# Pairing Strands with a PqqD Protein: What Nineteen Variants Teach

The target is a PqqD family protein from Bacillus, possibly just one domain of the full sequence. PqqD proteins are best known as small peptide-binding partners in the making of the cofactor PQQ.

Target sequence: MSIKYIRRSDYEATILDDEVIILNTDNYTITKVNEVGGFCWELLHESLTINNIIDALQTKYYQDQTEEDVESFLSVMMECGLVKHAD

The starting design is a 91-residue minibinder.

Starting design: QSKDFARKSPFVEFTYSPTDPEDFEEMIEVIRSILEKIKKRIKKKKYKRLEPVLTVLGEFLAVYFLKNNPEEKKEVDELLKVIEELKKELQ

Modelled complex:
Amino acid sequence: MSIKYIRRSDYEATILDDEVIILNTDNYTITKVNEVGGFCWELLHESLTINNIIDALQTKYYQDQTEEDVESFLSVMMECGLVKHAD
Amino acid sequence: QSKDFARKSPFVEFTYSPTDPEDFEEMIEVIRSILEKIKKRIKKKKYKRLEPVLTVLGEFLAVYFLKNNPEEKKEVDELLKVIEELKKELQ
């Protein structure tokens, strides 16, 4: 079965100049993502597979996003403590 | 180190960690930038979700930064004061 991803918690975020700043109060980090990263962050209110995220990005932006781009985003977000594997 | 995270992903610009002592000044400048943009939104009467963000920023400064950087107390207190004034403007 495909691995699913979800926000570790609903950390506070704010949109500034089309970028999103996410405040992690568990490890006191500040993470800034661009507009595309912000869209992915919004999707992760729910448990999603990488393919779910790729499909949503292609629908929203009419661009081919590689599985590698989504994988690297999720990896960084997990390292920052913002995203976790869902059961 | 925080810039290494951004280079790993085309969607992440940066991450600042409090465990890196080199990040303190950068985190403060990011917080200042956020507060300045919040001020502009308040002047335009665009209040959506500003108070929760201000509350979290105050928590970062009061709980974490003061305990780890007591020599920067004056600067942190100034930012906390700005946060409280902005929260009053939202009420």

Every structure and every verdict on binding below was computed, not measured.

In the starting model, the binder's first strand, E13 to Y16, runs along the target strand around I30 to K32, joined by backbone hydrogen bonds. Just before it, a loop places F11 among target V36, G37, C40, D69 and F73, and V12 against V33, F73 and V76. Helix 2 covers target I21 and I30 with M27, I31 and I34. Helix 3 brings V56, L57, F60 and Y64 over L23, T25 and the stretch from Y28 to I30. Helix 4 completes the fold.

Below, "the template" means the best design so far, and each variant is compared with it.

## 1. E84A

This swap replaced an acidic residue on helix 4 with a small, neutral one. E84 had no steady contact with the target. In the E84A variant, predicted recognition of the target was about equal to that of the template, which stayed as it was. A84 made no steady contact either, so there was little at the interface to change.

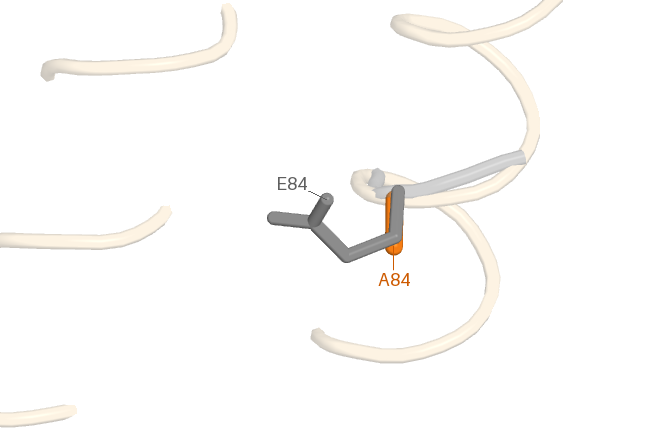
Close-up of E84A, with the old side chain in gray and the new one in orange; no target residue, which would be blue, is close enough to be drawn. Throughout, dashed lines are the polar contacts of just the one model drawn; some don't hold up in repeat predictions, and the text doesn't count them.

## 2. F14Y

F14 sits in the binder's first strand. Its backbone pairs with that of target K32, and its ring lay against the same residue. The swap keeps the ring and adds a hydroxyl. Relative to the template, F14Y made the modelled interaction with the target stronger, so Y14 was carried forward. The backbone pairing survived, though the side chain's contact with K32 did not. Nearby, binder Y16 now met target I30, and K37 reached I15 but gave up its salt bridge with D17. These mixed shifts do not clearly explain the gain.

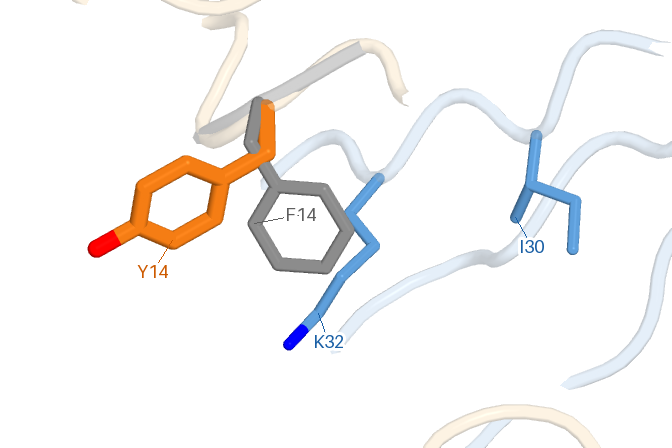
Close-up of F14Y, with target residues I30 and K32.

## 3. S9G+E13V

S9, in the loop before the strand, touched target V76. E13, at the start of the strand, paired through its backbone with K32 and lay near K32, V33 and N34, but also close to the like-charged E19. Our calculations indicated that S9G+E13V was roughly neutral toward complex formation with the target, and the template was kept. G9 had only slight contact, with D69. V13 turned to V33, F73, V76 and M77, a greasy group that suits valine. That gain may have been offset by the loss of the backbone pairings of E13 with K32 and F11 with N34.

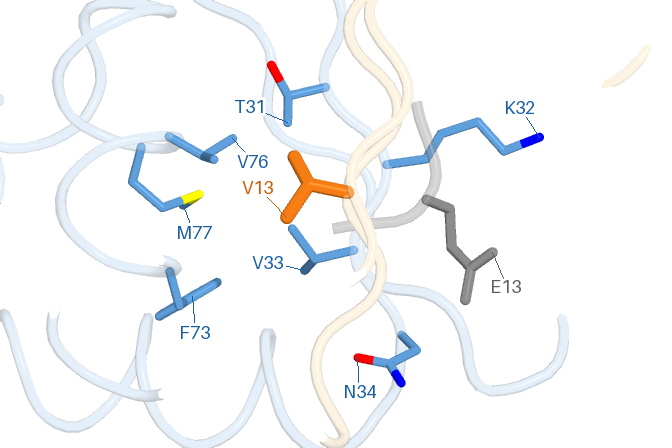
Close-up of E13V, with target residues T31, K32, V33, N34, F73, V76 and M77.

## 4. F60V

F60, on helix 3, spread its ring over target L23, N24, T25, Y28, T29 and I30. Valine is greasy too, but much smaller. In the F60V variant, recognition of the target was predicted to be much poorer, and F60 was retained. V60 only grazed Y28 and I30. The likely reason is size: valine cannot cover the surface that the ring did.

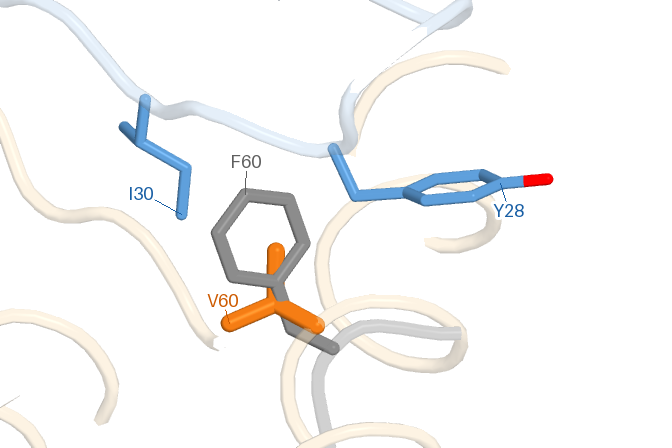
Close-up of F60V, with the old binder laid onto the new pose and target residues Y28 and I30.

## 5. S9F+V30I

S9 again started out against target V76. V30, on helix 2, had light contact with target L16, I21, I30 and K32. One swap puts a large ring in the loop; the other slightly lengthens a greasy side chain. With S9F+V30I, the binder is expected to bind less tightly, so neither swap was kept. F9 found no steady contact, while the binder's new I30 settled against the target's own I30. A bulky ring with no partner may be a burden in this loop, but the pair cannot be separated.

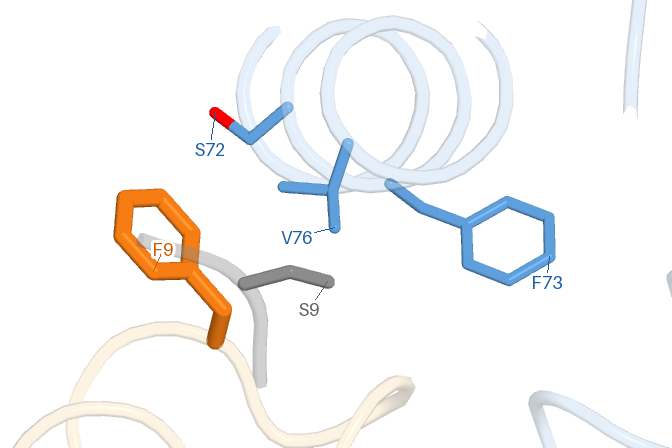
Close-up of S9F, with target residues S72, F73 and V76.

## 6. T15A+F60W

T15, in the first strand, hydrogen-bonded to target T31 and touched T29 and C80. F60 still covered its broad patch from L23 to I30. Alanine removes the hydroxyl at 15, and tryptophan enlarges the ring at 60. T15A+F60W left the predicted hold of the binder on the target far looser than the template's, and both were dropped. A15 rested on T31 without the hydrogen bond, and W60 kept only Y28 and I30. Either loss could contribute; this variant does not say which mattered more.

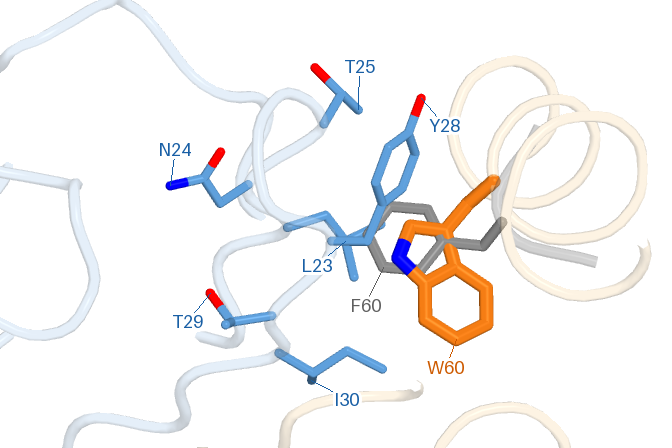
Close-up of F60W, with target residues L23, N24, T25, Y28, T29 and I30.

## 7. F5Y+I34W

F5, on helix 1, leaned on target E79. I34, on helix 2, filled a space beside T14 and I21. Here F5 gained a hydroxyl, and I34 gave way to a far larger aromatic. In the F5Y+I34W variant, predicted recognition of the target was far poorer than in the template, which stood. Y5 had no steady contact, and W34 touched L16 and I21. New salt bridges from binder E13 to K32 and from K37 to E19 did not make up the difference. Tryptophan may simply be too big for the space isoleucine filled.

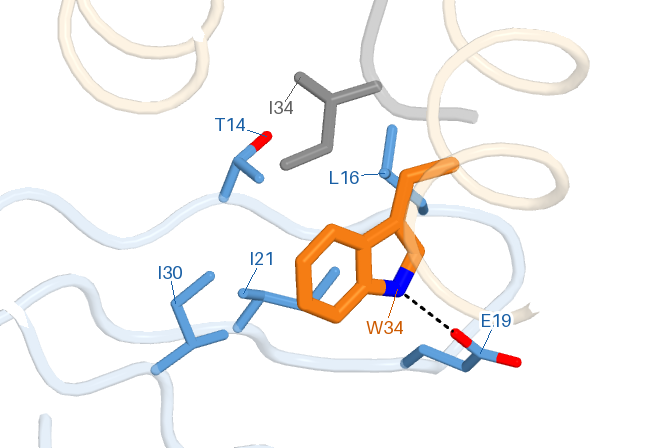
Close-up of I34W, with target residues T14, L16, E19, I21 and I30.

## 8. F5Y

This variant tested the helix 1 swap alone, again starting from F5 against target E79. Relative to the template, F5Y made the modelled interaction with the target neither clearly stronger nor weaker, and F5 stayed. Y5 again lost its steady contact, at no evident cost. The heavy loss in the previous variant therefore most likely came from I34W, or from the two swaps acting together.

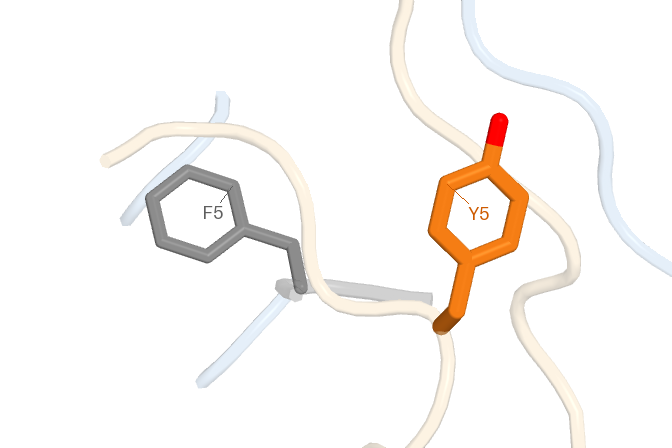
Close-up of F5Y, with the old binder laid onto the new pose; no target residue is close enough to be drawn.

## 9. P10L+V56S

P10, in the loop, made a backbone hydrogen bond to target N34 and sat against D69. V56, on helix 3, lay on E12, L23 and T25. Leucine is more flexible than proline, and serine is smaller and more polar than valine. Our calculations indicated that P10L+V56S strongly disfavored complex formation with the target, and the template was unchanged. L10 kept only faint contact with N34, and S56 only E12. Serine is a poor match for greasy L23, but the loop suffered too, so the blame cannot be divided.

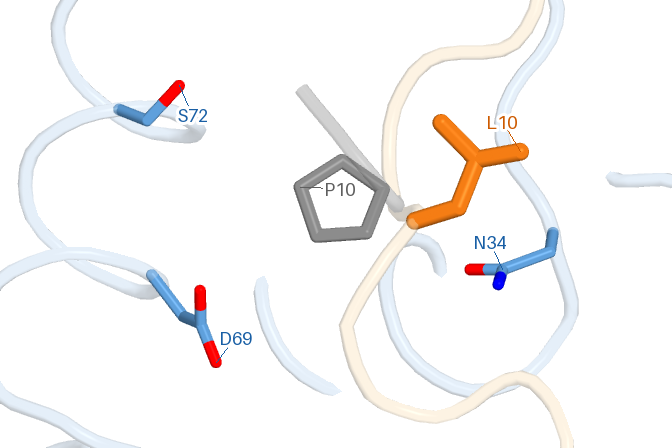
Close-up of P10L, with target residues N34, D69 and S72.

## 10. V12E+M27L

V12, in the loop, nestled among target V33, F73 and V76. M27, on helix 2, touched I30. The first swap brings in a negative charge; the second trades one greasy side chain for another. In the V12E+M27L variant, recognition of the target was predicted to be poorer, and the template held its place. E12 turned to N34, while L27 still met I30. A charge is ill suited to V12's greasy surroundings, which probably counted, though the swaps were not tested apart.

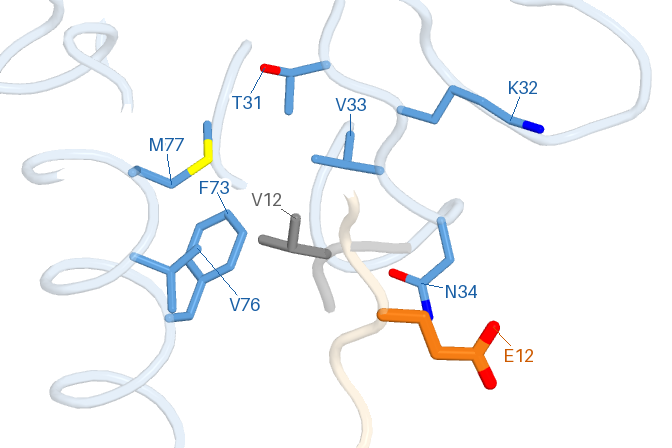
Close-up of V12E, with target residues T31, K32, V33, N34, F73, V76 and M77.

## 11. K8G

K8, near the end of helix 1, had only loose contact with target S72, V76 and E79. Glycine removes the whole side chain. With K8G, the binder is expected to bind about as tightly as the template, and K8 was kept. G8 stayed near S72 alone. The lysine's contacts were slight, so little seems to have been lost.

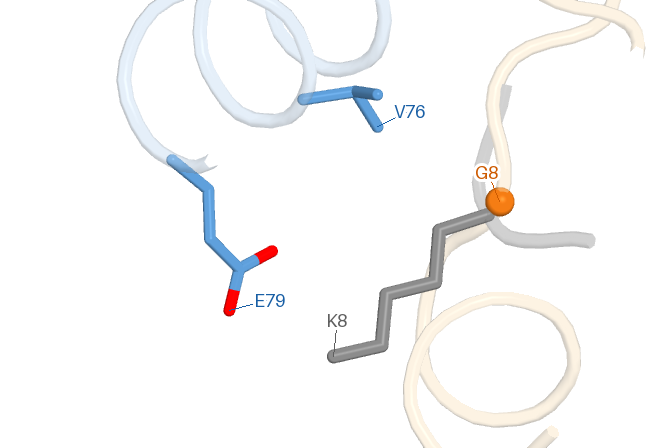
Close-up of K8G, with target residues V76 and E79.

## 12. F60Y

This swap left F60's ring in place over target L23 to I30 and added a hydroxyl. F60Y left the predicted hold of the binder on the target looser than the template's, and F60 remained. Y60 still met L23, Y28, T29 and I30, and its side chain gained hydrogen bonds to the backbone of N24 and T29. Those additions make the result surprising, and the contacts do not explain it. Perhaps a polar group is unwelcome in so greasy a spot.

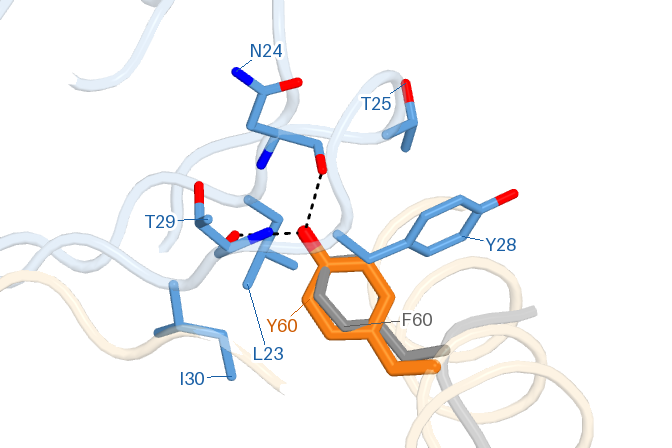
Close-up of F60Y, with target residues L23, N24, T25, Y28, T29 and I30.

## 13. T15L

T15 held its hydrogen bond to target T31 and touched T29 and C80. Leucine is larger and cannot form that bond. In the T15L variant, predicted recognition of the target was far poorer than in the template, so T15 was kept. L15 still lay on T29 and C80, but the link to T31 was gone. That loss is the likeliest reason, since the greasy contacts persisted.

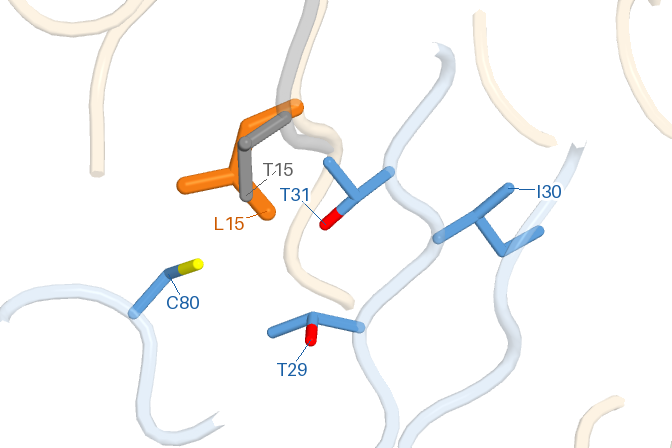
Close-up of T15L, with target residues T29, I30, T31 and C80.

## 14. F11I+L57Y

F11 filled a pocket formed by target V36, G37, C40, L57, Q65, D69 and F73, with its backbone paired to N34. The binder's own L57, on helix 3, sat on L23. Relative to the template, F11I+L57Y made the modelled interaction with the target much weaker, and neither swap was adopted. I11 kept the backbone pairing but touched only V36, D69 and F73. Y57 still met L23. Isoleucine probably fills the pocket less well than a ring, though L57Y may share the blame.

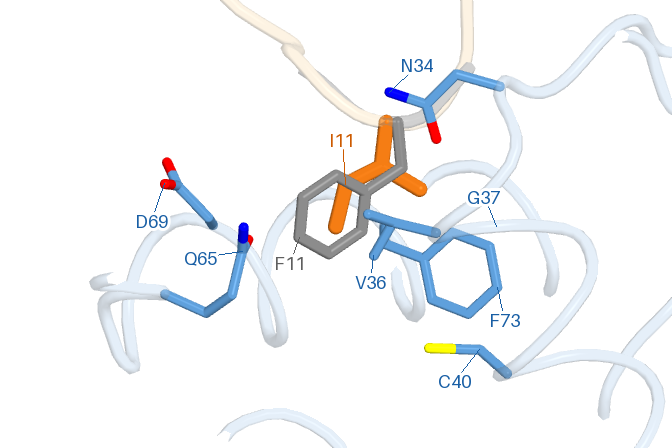
Close-up of F11I, with target residues N34, V36, G37, C40, Q65, D69 and F73.

## 15. P52M+F60K

P52, at helix 3, touched target E12, and F60 covered its usual patch. Methionine is longer and more flexible than proline; lysine swaps a greasy ring for a charged chain. Our calculations indicated that P52M+F60K disfavored complex formation with the target, and the template was retained. M52 still met E12, but K60 only skimmed Y28. Losing the ring's broad contact is the likelier cause, although the two came together.

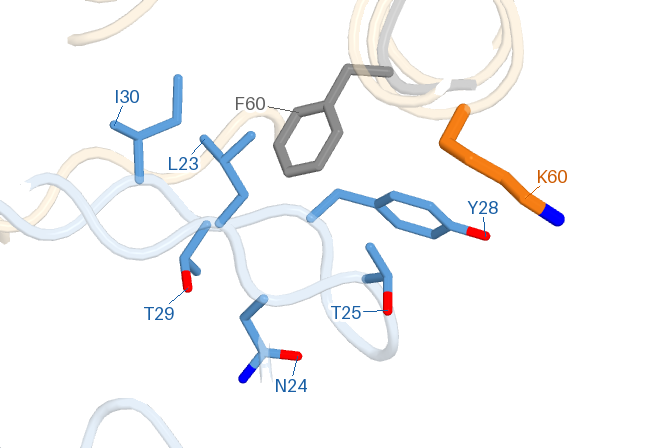
Close-up of F60K, with target residues L23, N24, T25, Y28, T29 and I30.

## 16. F11Y+T15S

Both swaps are conservative. F11, in its pocket, gained a hydroxyl; T15, bonded to target T31, lost a methyl group. In the F11Y+T15S variant, recognition of the target was predicted to be better, and both were carried forward. Y11 kept its backbone pairing with N34 and its place by V36, G37, D69 and F73, and added a hydrogen bond to Q65. S15 preserved the bond to T31. The new bond to Q65 may have helped, but the two swaps cannot be credited separately.

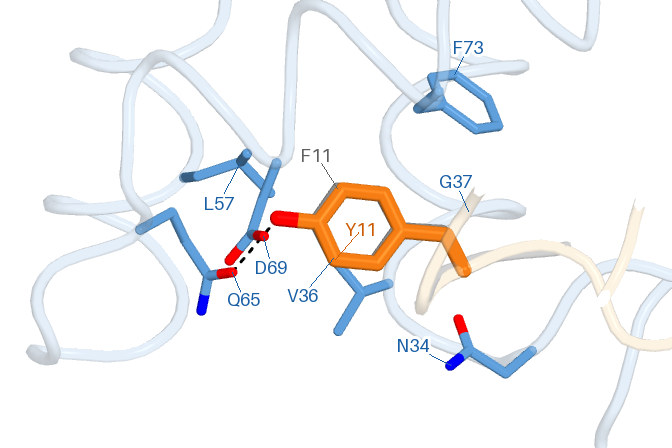
Close-up of F11Y, with target residues N34, V36, G37, L57, Q65, D69 and F73.

## 17. V12P

In the new template, V12 touched target F73 and V76. Proline is similar in size but stiffens the backbone. With V12P, the binder is expected to bind far less tightly, and V12 stayed. P12 itself still met F73 and V76, and added M77. Its neighbors fared worse: F5 lost V76 and E79, and S9 lost V76. Proline's rigidity may have disturbed the path of the loop.

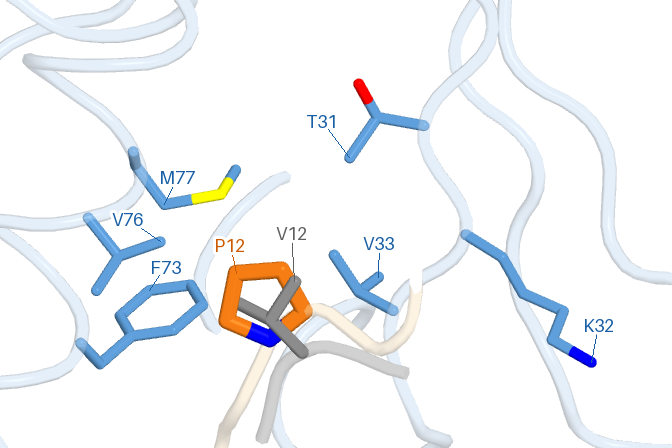
Close-up of V12P, with target residues T31, K32, V33, F73, V76 and M77.

## 18. E59R

E59, on helix 3, hydrogen-bonded to target Y28 and also touched T25. Arginine reverses its charge. E59R left the predicted hold of the binder on the target about as it was, and E59 was kept. R59 touched T25 but lost the bond to Y28. That bond seems to have contributed little.

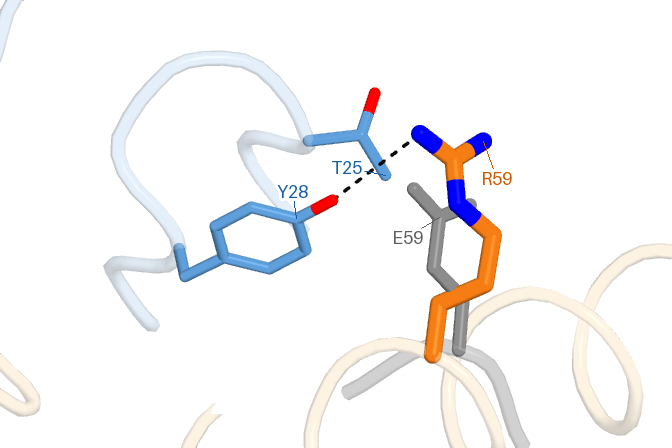
Close-up of E59R, with target residues T25 and Y28.

## 19. D77L+K87F

D77 and K87 are both on helix 4, and neither had steady contact with the target. Each charged residue gave way to a greasy one. In the D77L+K87F variant, predicted recognition of the target was improved over the template, and both swaps were carried forward. L77 and F87 did not touch the target steadily either, so direct contacts do not explain the gain.

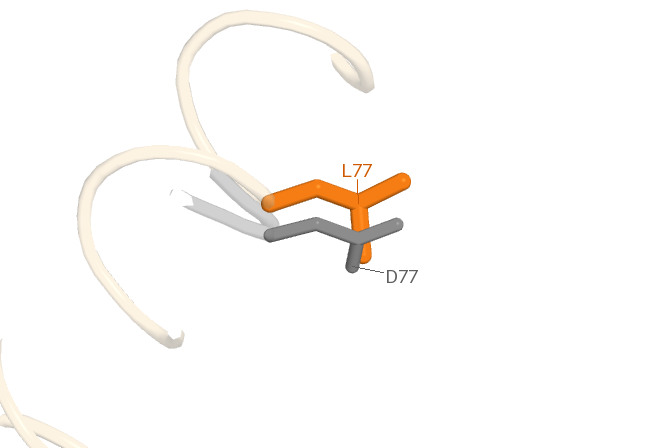
Close-up of D77L; no target residue is close enough to be drawn.

## The overall best

The last variant is the best of the run. It combines F14Y, F11Y, T15S, D77L and K87F, and is predicted to bind far better than the starting design, with a confidently modelled interface.

Best design: QSKDFARKSPYVEYSYSPTDPEDFEEMIEVIRSILEKIKKRIKKKKYKRLEPVLTVLGEFLAVYFLKNNPEEKKEVLELLKVIEELFKELQ

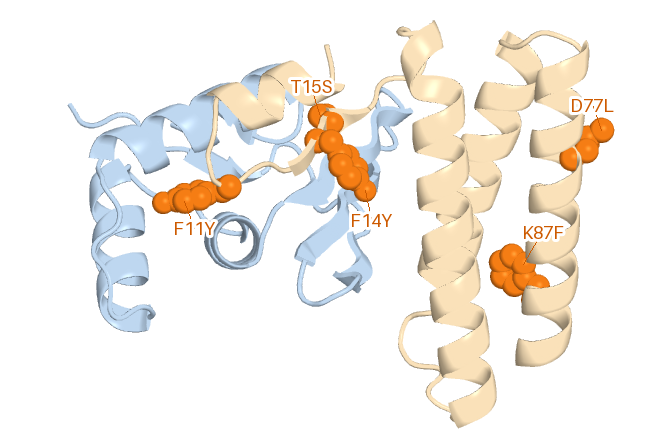
The whole final complex, with the target in pale blue, the binder in pale orange and the side chains that differ from the start as orange spheres.

## What this target wants from a binder

The predictions favor a strand paired with the target's I30 to K32, flanked by well-fitted greasy side chains. Position 60 is the clearest case: keep phenylalanine over L23 to I30. Valine and tyrosine each did worse alone, as did tryptophan and lysine in pairs.

At position 15, favor a small side chain with a hydroxyl that can bond to T31. Leucine failed alone and alanine failed in a pair, while serine appeared in an improved one. At position 11, favor an aromatic ring; tyrosine can also reach Q65, though its benefit was never isolated. At position 12, keep valine near F73 and V76, avoiding proline and probably negative charge. At position 34, isoleucine looks far safer than tryptophan.

Tyrosine at 14 was favored on its own, for reasons the contacts leave open. P10 and V56 are best left alone until their swaps are tested apart, and a large ring at 9 looks unpromising. Positions 5, 8, 59 and 84 tolerated the single swaps tried. Finally, the helix 4 pair is a reminder that predicted gains can come from residues that never touch the target.